Mutating a nanobody against pyrimidine/purine nucleoside phosphorylase

The target is pyrimidine/purine nucleoside phosphorylase from Rhodocyclales.

Target sequence: MTEKTLIEGVSVAKEANVYFGGKCVSHNLTLADGTRKSVGVVLPATLTFTTASPEVMEIVAGACSVRMGGDAEWRSFEAGQTFKVAGSSSFDIQVVGSPMHYVCHFG

Starting nanobody, numbered sequentially rather than by an antibody scheme: QVQLQESGGGLVQAGGSLRLSCAVSGIDFSILNMYWYRQAPGKQRELVAIILKGGDTKYADSAKGRFTISRDNTKNTVYLQMDNLKPEDTAVYYCNADRGRDFYWGQGTQVTVSS

Modelled complex:
């Protein structure tokens, strides 16, 4: 029943979030019920993100590898999969070849 | 490091007014978008009002005409003026801020509106 490629009825922040010199770009969304998300793209790169609050990263297209802060092991994710990151934490993300597209669920 | 501290809640009779405050420390307040949410027992948390770093505001339908959000960048504080309060406004009110992907929540302040 979920609309897999569309998020409908949202307010979109016109100013993008630009990270790592443009290797990651996103826009914040506010849904009608006040839920907030972002949609973004990670270009081929290896980047380290820090978190203030918990996040769920949903991979929409492309693929990535992720290593949580403190871990030695990378885990692979592709379209349709998610990974969770605790608040006040970090993760490394690696995208190779093609851009990876995501939805970030805050909260 | 980053702290949001709500205050100004309490018990008030229907038709009355309250002004909530949220003081922010540990981060440059001027770059934050600020939000008020509320959550009544047994219900999902709902958006009440938004004030963006540029000053633009938005209100949920339940708040329009009765509540006013404002900010004072010199005091690093966002406010919610609540007028003509109704029993259905009873909830814990939460202050929230974002800087893009970084979200920060306060602990909440209880507002109870008696009939």
């Amino acid at each position: 029943m979920t609309e897999k490629t569309l998020i409908e009825g949202v307010s979109v922040a016109k100013e993008a979030n630009v990270y790592f010199g443009g290797k990651c770009v996103s826009h914040n969304l506010t849904l009608a019920d006040g839920t907030r998300k972002s949609v973004g793209v990670v270009l081929p790169a290896t980047l380290t993100f820090t978190t203030a609050s918990p996040e769920v990263m949903e991979i929409v297209a492309g693929a990535c590898s992720v290593r949580m802060g403190g871990d030695a092991e990378w885990r692979s994710f592709e379209a349709g999969q998610t990974f969770k990151v605790a608040g006040s934490s970090s993760f490394d993300i690696q995208v190779v070849g093609s851009p990876m597209h995501y939805v970030c669920h805050f909260g | 490091q980053v702290q949001l501290q709500e205050s100004g809640g309490g018990l008030v009779q229907a038709g009355g007014s309250l002004r909530l405050s949220c003081a922010v420390s540990g981060i440059d307040f001027s770059i934050l978008n600020m939000y008020w949410y509320r959550q009544a027992p047994g219900k999902q948390r709902e958006l009440v009002a938004i004030i963006l770093k540029g000053g633009d505001t938005k209100y949920a339908d339940s708040a329009k005409g009765r509540f006013t959000i404002s900010r004072d960048n010199t005091k690093n504080t966002v406010y919610l003026q609540m007028d003509n309060l109704k029993p259905e406004d009873t909830a814990v009110y939460y202050c929230n801020a974002d800087r893009g992907r970084d979200f920060y929540w306060g602990q909440g302040t209880q507002v109870t509106v008696s009939s």

All structures and binding effects here are computed, not measured.

In round 1, G100→Q in the nanobody's CDR3 leaves the predicted complex about as tight as before. Glutamine keeps glycine's backbone hydrogen bond to target N28 and adds contact with target N17 and Y19, to no evident benefit. The starting nanobody remains the parent sequence, on which the next mutation is made.

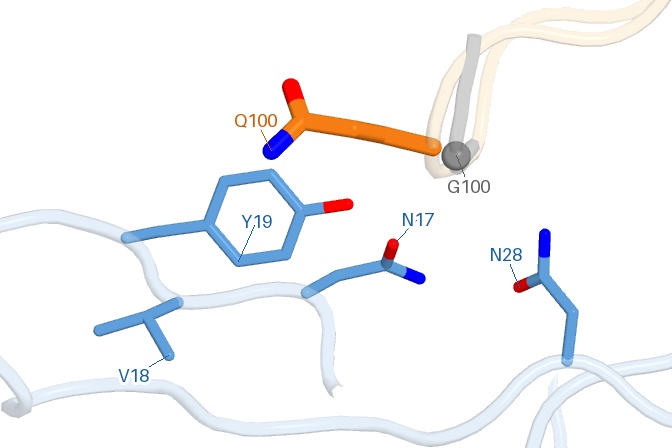
G100→Q beside target N17, Y19 and N28, with the old side chain gray, the new one orange and target residues blue. These views use one predicted model apiece and draw its polar contacts as dashes; some don't hold up in repeat predictions, and the text doesn't count them.

Under D98→E in round 2, predicted affinity goes up. Both acids at this CDR3 position form a salt bridge with target R36, but glutamate also hydrogen-bonds to target N28, and binder D102 now meets target A52. The extra methylene probably gives the charge a more comfortable reach. E98 joins the parent sequence.

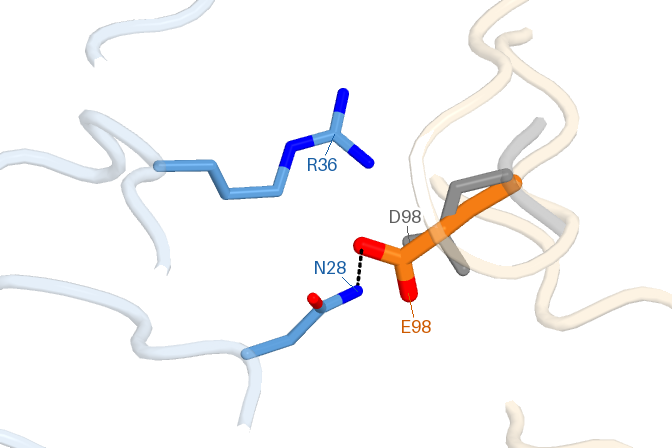
D98→E with target N28 and R36.

In round 3, Y35→Q in CDR1 and K53→R in CDR2 greatly weaken predicted binding. In the parent, Y35 lies against target R36 and K53 pairs with target E15. The variant cannot be placed reliably on the target. Since arginine preserves the charge, the lost ring is the likelier cause, though neither mutation is tested alone.

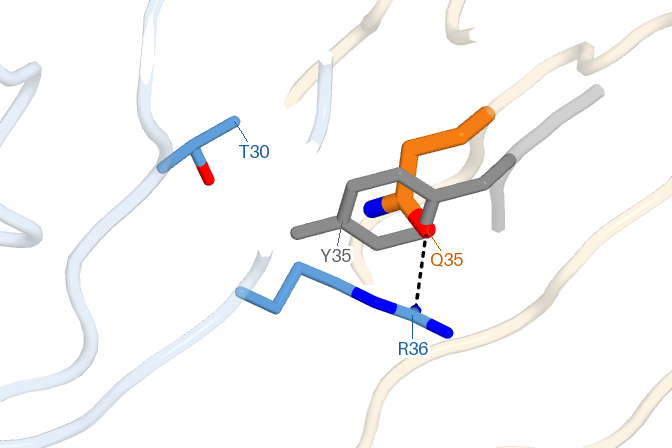
Y35→Q with target T30 and R36.

When Y104→V is introduced into CDR3 in round 4, the modelled complex is much weaker. Tyrosine rests on target A52, whereas valine finds no lasting contact, probably because it is too short. A new backbone hydrogen bond from binder F103 to target S53 does not compensate.

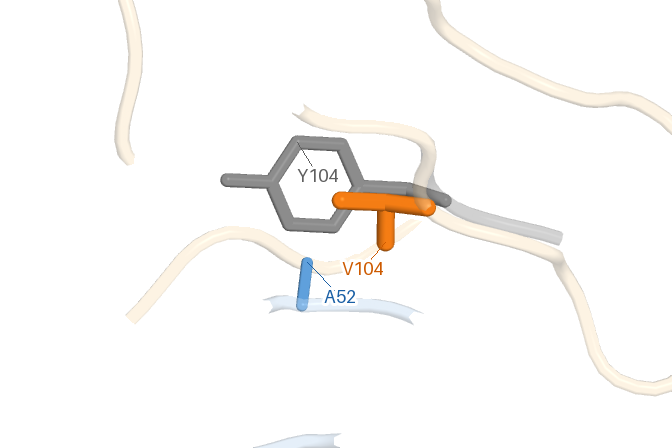
Y104→V with target A52.

Under G54→Y in CDR2 and D102→L in CDR3, predicted affinity rises in round 5. Y54 hydrogen-bonds to target E15, where glycine had no stable partner. Leucine removes a charge and extends the contact from target A52 to T51 as well. Either change could account for the gain, and both enter the parent sequence.

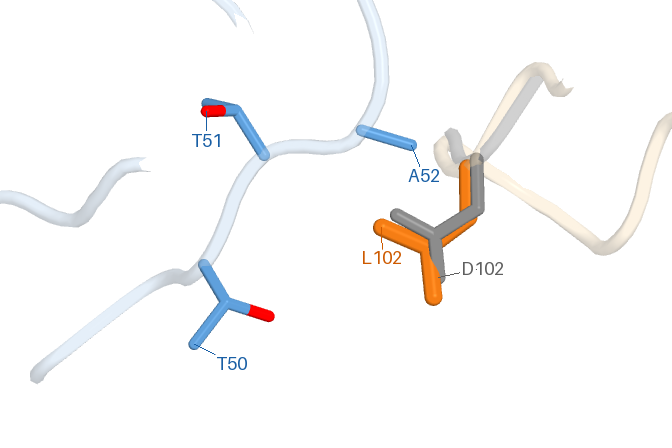
D102→L with target T50, T51 and A52.

In round 6, E98→Q with L102→Y sharply weakens predicted binding. Neutral glutamine only grazes target N28 and R36, losing glutamate's hydrogen bond and salt bridge. Y102 trades leucine's packing for a hydrogen bond to target T50. The missing charge is a plausible cause, but the two effects cannot be separated.

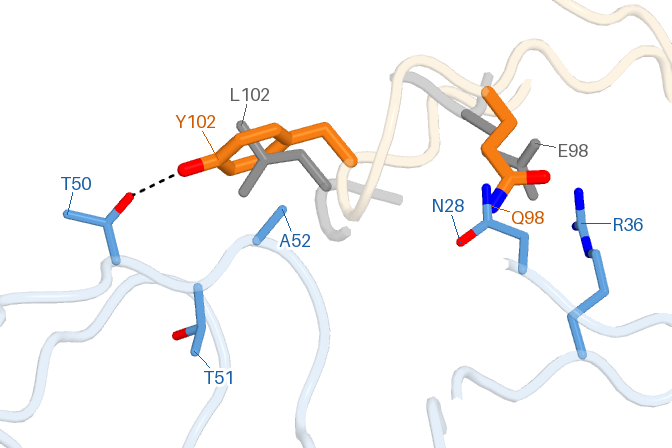
E98→Q and L102→Y with target N28, R36 and T50 to A52.

When N96→G and L102→E are introduced in round 7, the predicted complex is far weaker. Glycine gives up this CDR3 asparagine's hydrogen bond to target R36, and E102 touches target A52 but no longer T51. The binder's framework Y37 also lets go of target R36, and its F103 leaves target F106, suggesting that the disturbance spreads.

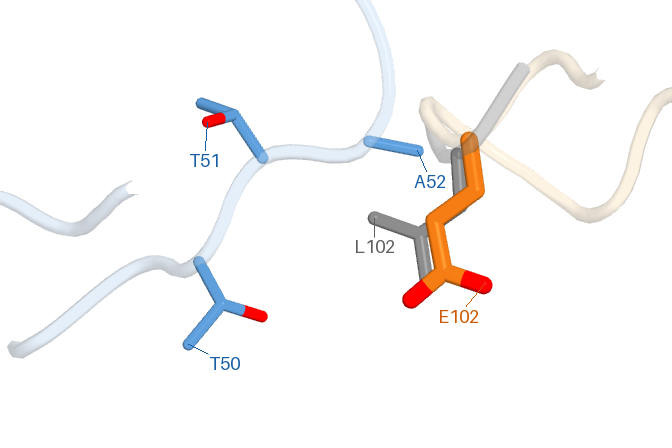
L102→E with target T50, T51 and A52.

Under Y54→K and L102→W in round 8, computed affinity goes up. Lysine loses the hydrogen bond to target E15 and makes no stable contact. Tryptophan keeps the packing against target T51 and A52, reaches target Y19, and hydrogen-bonds to target T50, including its backbone. The broad indole seems the likelier source of the gain, although lysine's charge could contribute. Both pass into the parent sequence, in which E98 no longer bonds to target N28.

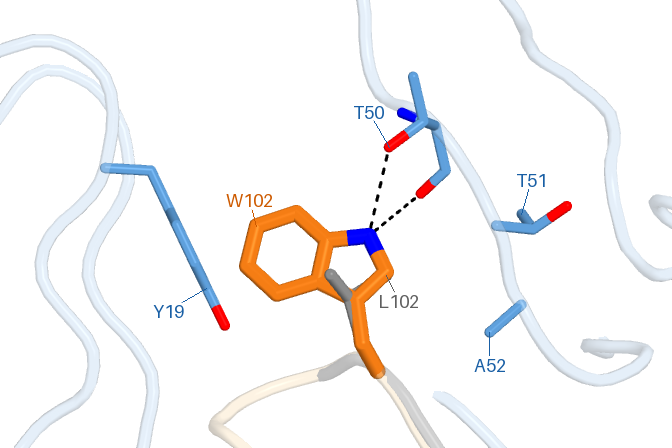
L102→W with target Y19, T50, T51 and A52.

In round 9, L52→I in CDR2 with W102→D greatly weakens predicted binding. Neither residue at binder position 52 holds a target contact, while aspartate retains only target A52 from tryptophan's set of partners. That points toward the loss of the indole, though isoleucine might also disturb the nanobody internally.

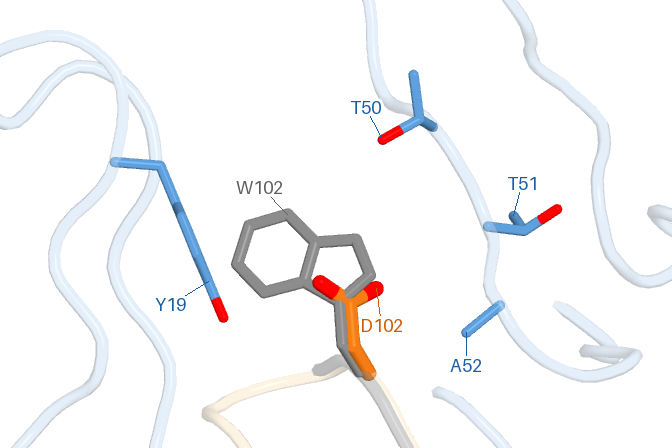
W102→D with target Y19, T50, T51 and A52.

When Y35→R and W102→Y are introduced in round 10, the modelled complex is much weaker. R35 hydrogen-bonds to target T30 but brings a positive charge against target R36, which loses its hydrogen bond with binder Y37. Y102 keeps the bonds to target T50 without tryptophan's packing, and binder Y104 leaves target A52. Repulsion and lost packing probably outweigh a restored bond from E98 to target N28.

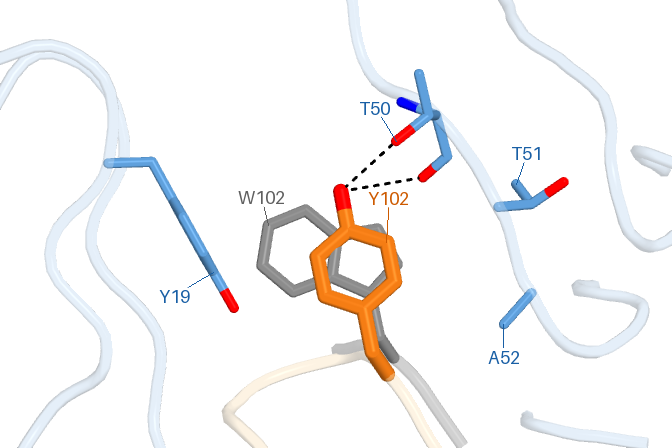
W102→Y with target Y19, T50, T51 and A52.

Under K58→L in CDR2 and R101→Y in CDR3, predicted affinity falls steeply in round 11. Leucine cannot make lysine's hydrogen bond to target S11. Tyrosine preserves arginine's contacts with target Y19, F49, T50 and F106 but not its salt bridge to target E55, and neighbouring W102 slips off target T51 and A52. Filling this aromatic site may not be enough without a positive charge.

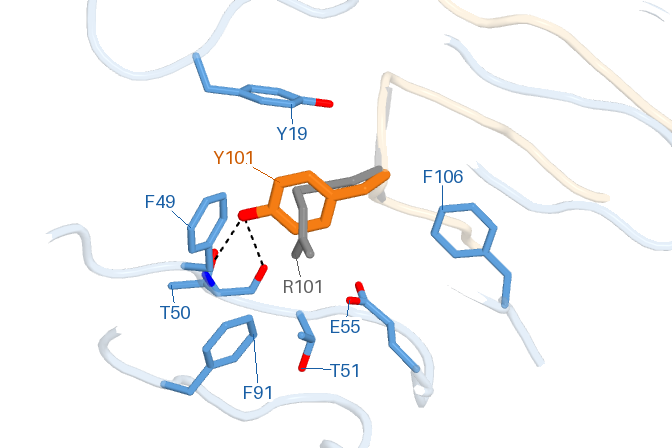
R101→Y with target Y19, F49, T50, E55 and F106.

In round 12, N96→D with Y104→N severely weakens predicted binding. The parent residues hydrogen-bond to target R36 and lie against target A52, respectively. An aspartate beside arginine looks attractive on paper, but the variant has no dependable binding geometry, so contacts cannot show which mutation is responsible.

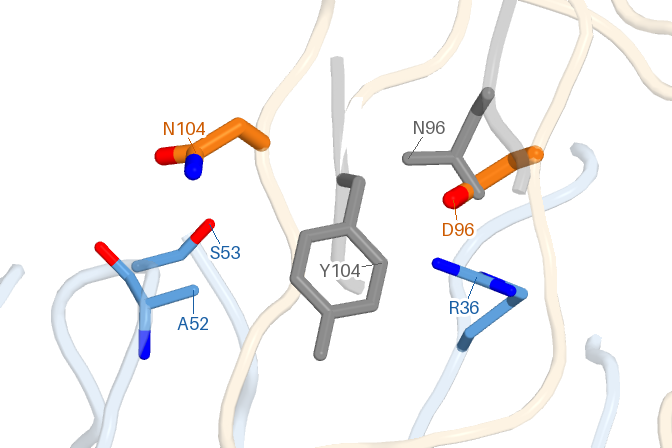
N96→D and Y104→N with target R36, A52 and S53.

When G100→Y is introduced in round 13, the predicted complex is far weaker. The backbone bond to target N28 survives, the ring meets target N17, V18 and Y19, and binder E98 regains its bond to target N28. These contacts do not explain the drop. Glutamine was tolerated in an earlier parent, so perhaps a bulky ring strains the present loop.

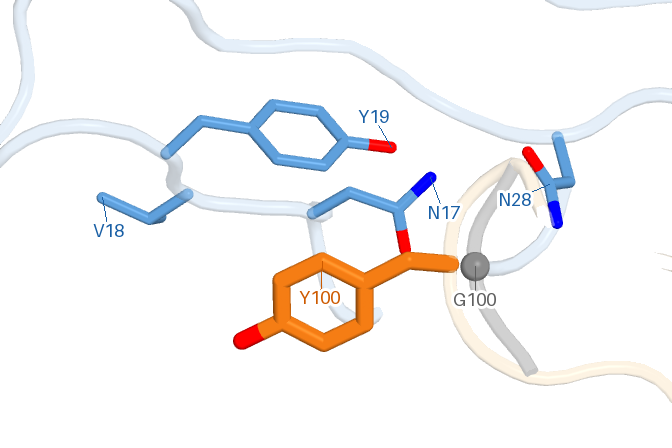
G100→Y with target N17, V18, Y19 and N28.

Under Y35→V and G100→N in round 14, computed affinity drops sharply. Valine removes the ring that lay against target R36, and asparagine replaces the glycine whose backbone bonded to target N28. The variant's placement is too uncertain to read new contacts or divide the loss between them.

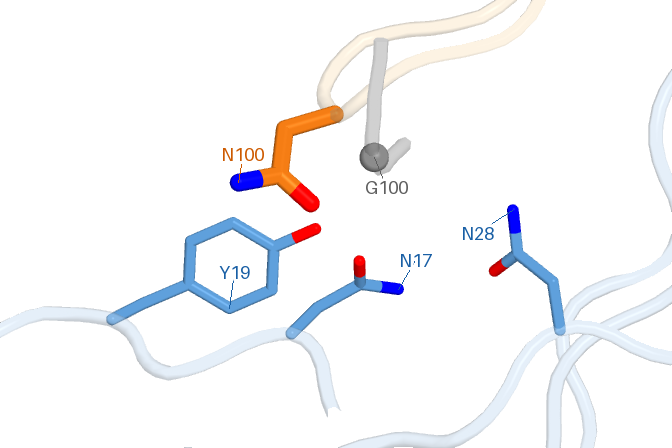
G100→N laid onto the parent's pose, with target N17, Y19 and N28.

In round 15, R101→E with F103→G greatly weakens predicted binding. Glutamate reverses the charge that paired with target E55, and glycine removes the CDR3 ring that touched target R36 and F106. No trustworthy arrangement emerges, so repulsion and an empty space are inferences from the parent's structure.

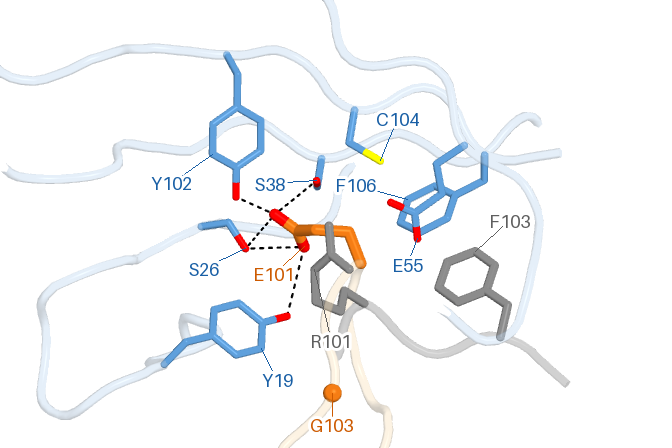
R101→E and F103→G with target residues including Y19, E55 and F106.

When K58→A and Y104→F are introduced in round 16, the modelled complex is weaker. Alanine loses the hydrogen bond to target S11, phenylalanine stays against target A52, and binder W102 loses touch with target Y19. Keeping a ring may explain why the loss is milder than with valine or asparagine at 104, though the missing hydroxyl could still carry a cost.

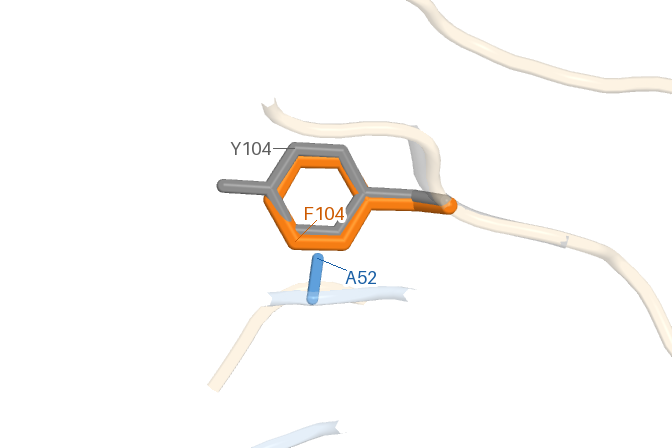
Y104→F with target A52.

Under E98→Y and F103→Y in round 17, predicted affinity goes down steeply. The first removes the salt bridge to target R36, and the second adds a hydroxyl to a ring seated against target R36 and F106. Lost charge and crowding are both plausible, but the variant settles into no reliable position.

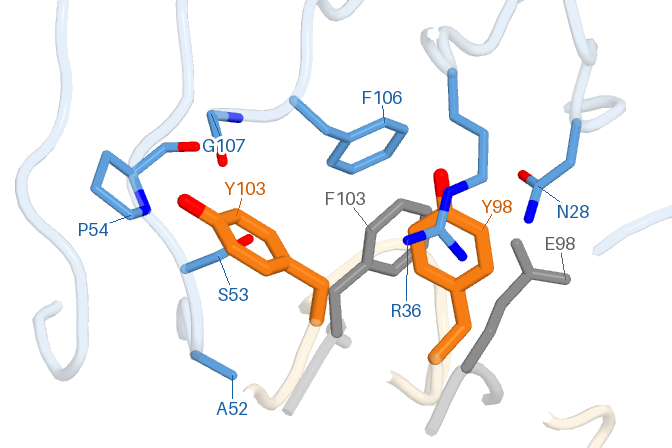
E98→Y and F103→Y laid onto the parent's pose, with target N28, R36, S53 and F106.

The best design is the parent sequence from round 8, which is predicted to bind far better than the start. Its net mutations are G54→K, D98→E and D102→W.

Final sequence: QVQLQESGGGLVQAGGSLRLSCAVSGIDFSILNMYWYRQAPGKQRELVAIILKKGDTKYADSAKGRFTISRDNTKNTVYLQMDNLKPEDTAVYYCNAERGRWFYWGQGTQVTVSS

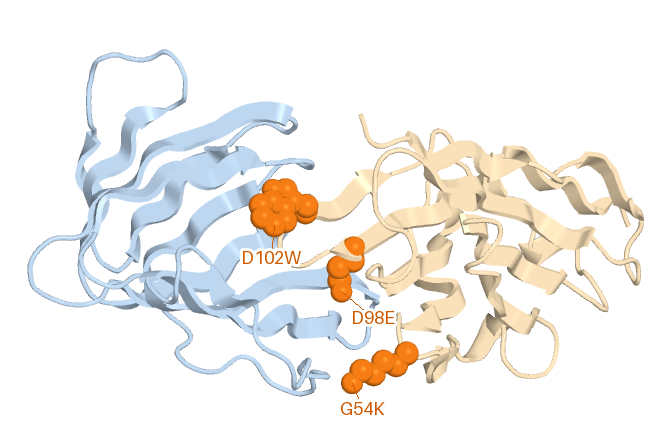
The whole final complex, with the target pale blue, the binder pale orange and side chains that differ from the start as orange spheres.

The predictions favor a binder that surrounds target R36 with aromatic rings at 35, 37 and 103, a hydrogen-bonding asparagine at 96, and glutamate rather than aspartate at 98. They favor arginine at 101, lying among target Y19, F49 and F106 while pairing with target E55, and tryptophan at 102, spanning target Y19 and T50 to A52. Tyrosine at 104 covers target A52, and lysines at 53 and 58 reach target E15 and S11. Binder position 54 needs no direct contact.

The predictions argue most directly against valine at 104 and tyrosine at 100. From paired mutations, and so less certainly, they also discourage a positive or small residue at 35, removing the charge at 58, 98 or 101, glycine at 96 or 103, and an acid at 102. Added contacts alone are a poor guide here: the favored designs keep the charge pairs with target R36 and E55 and build packing around them.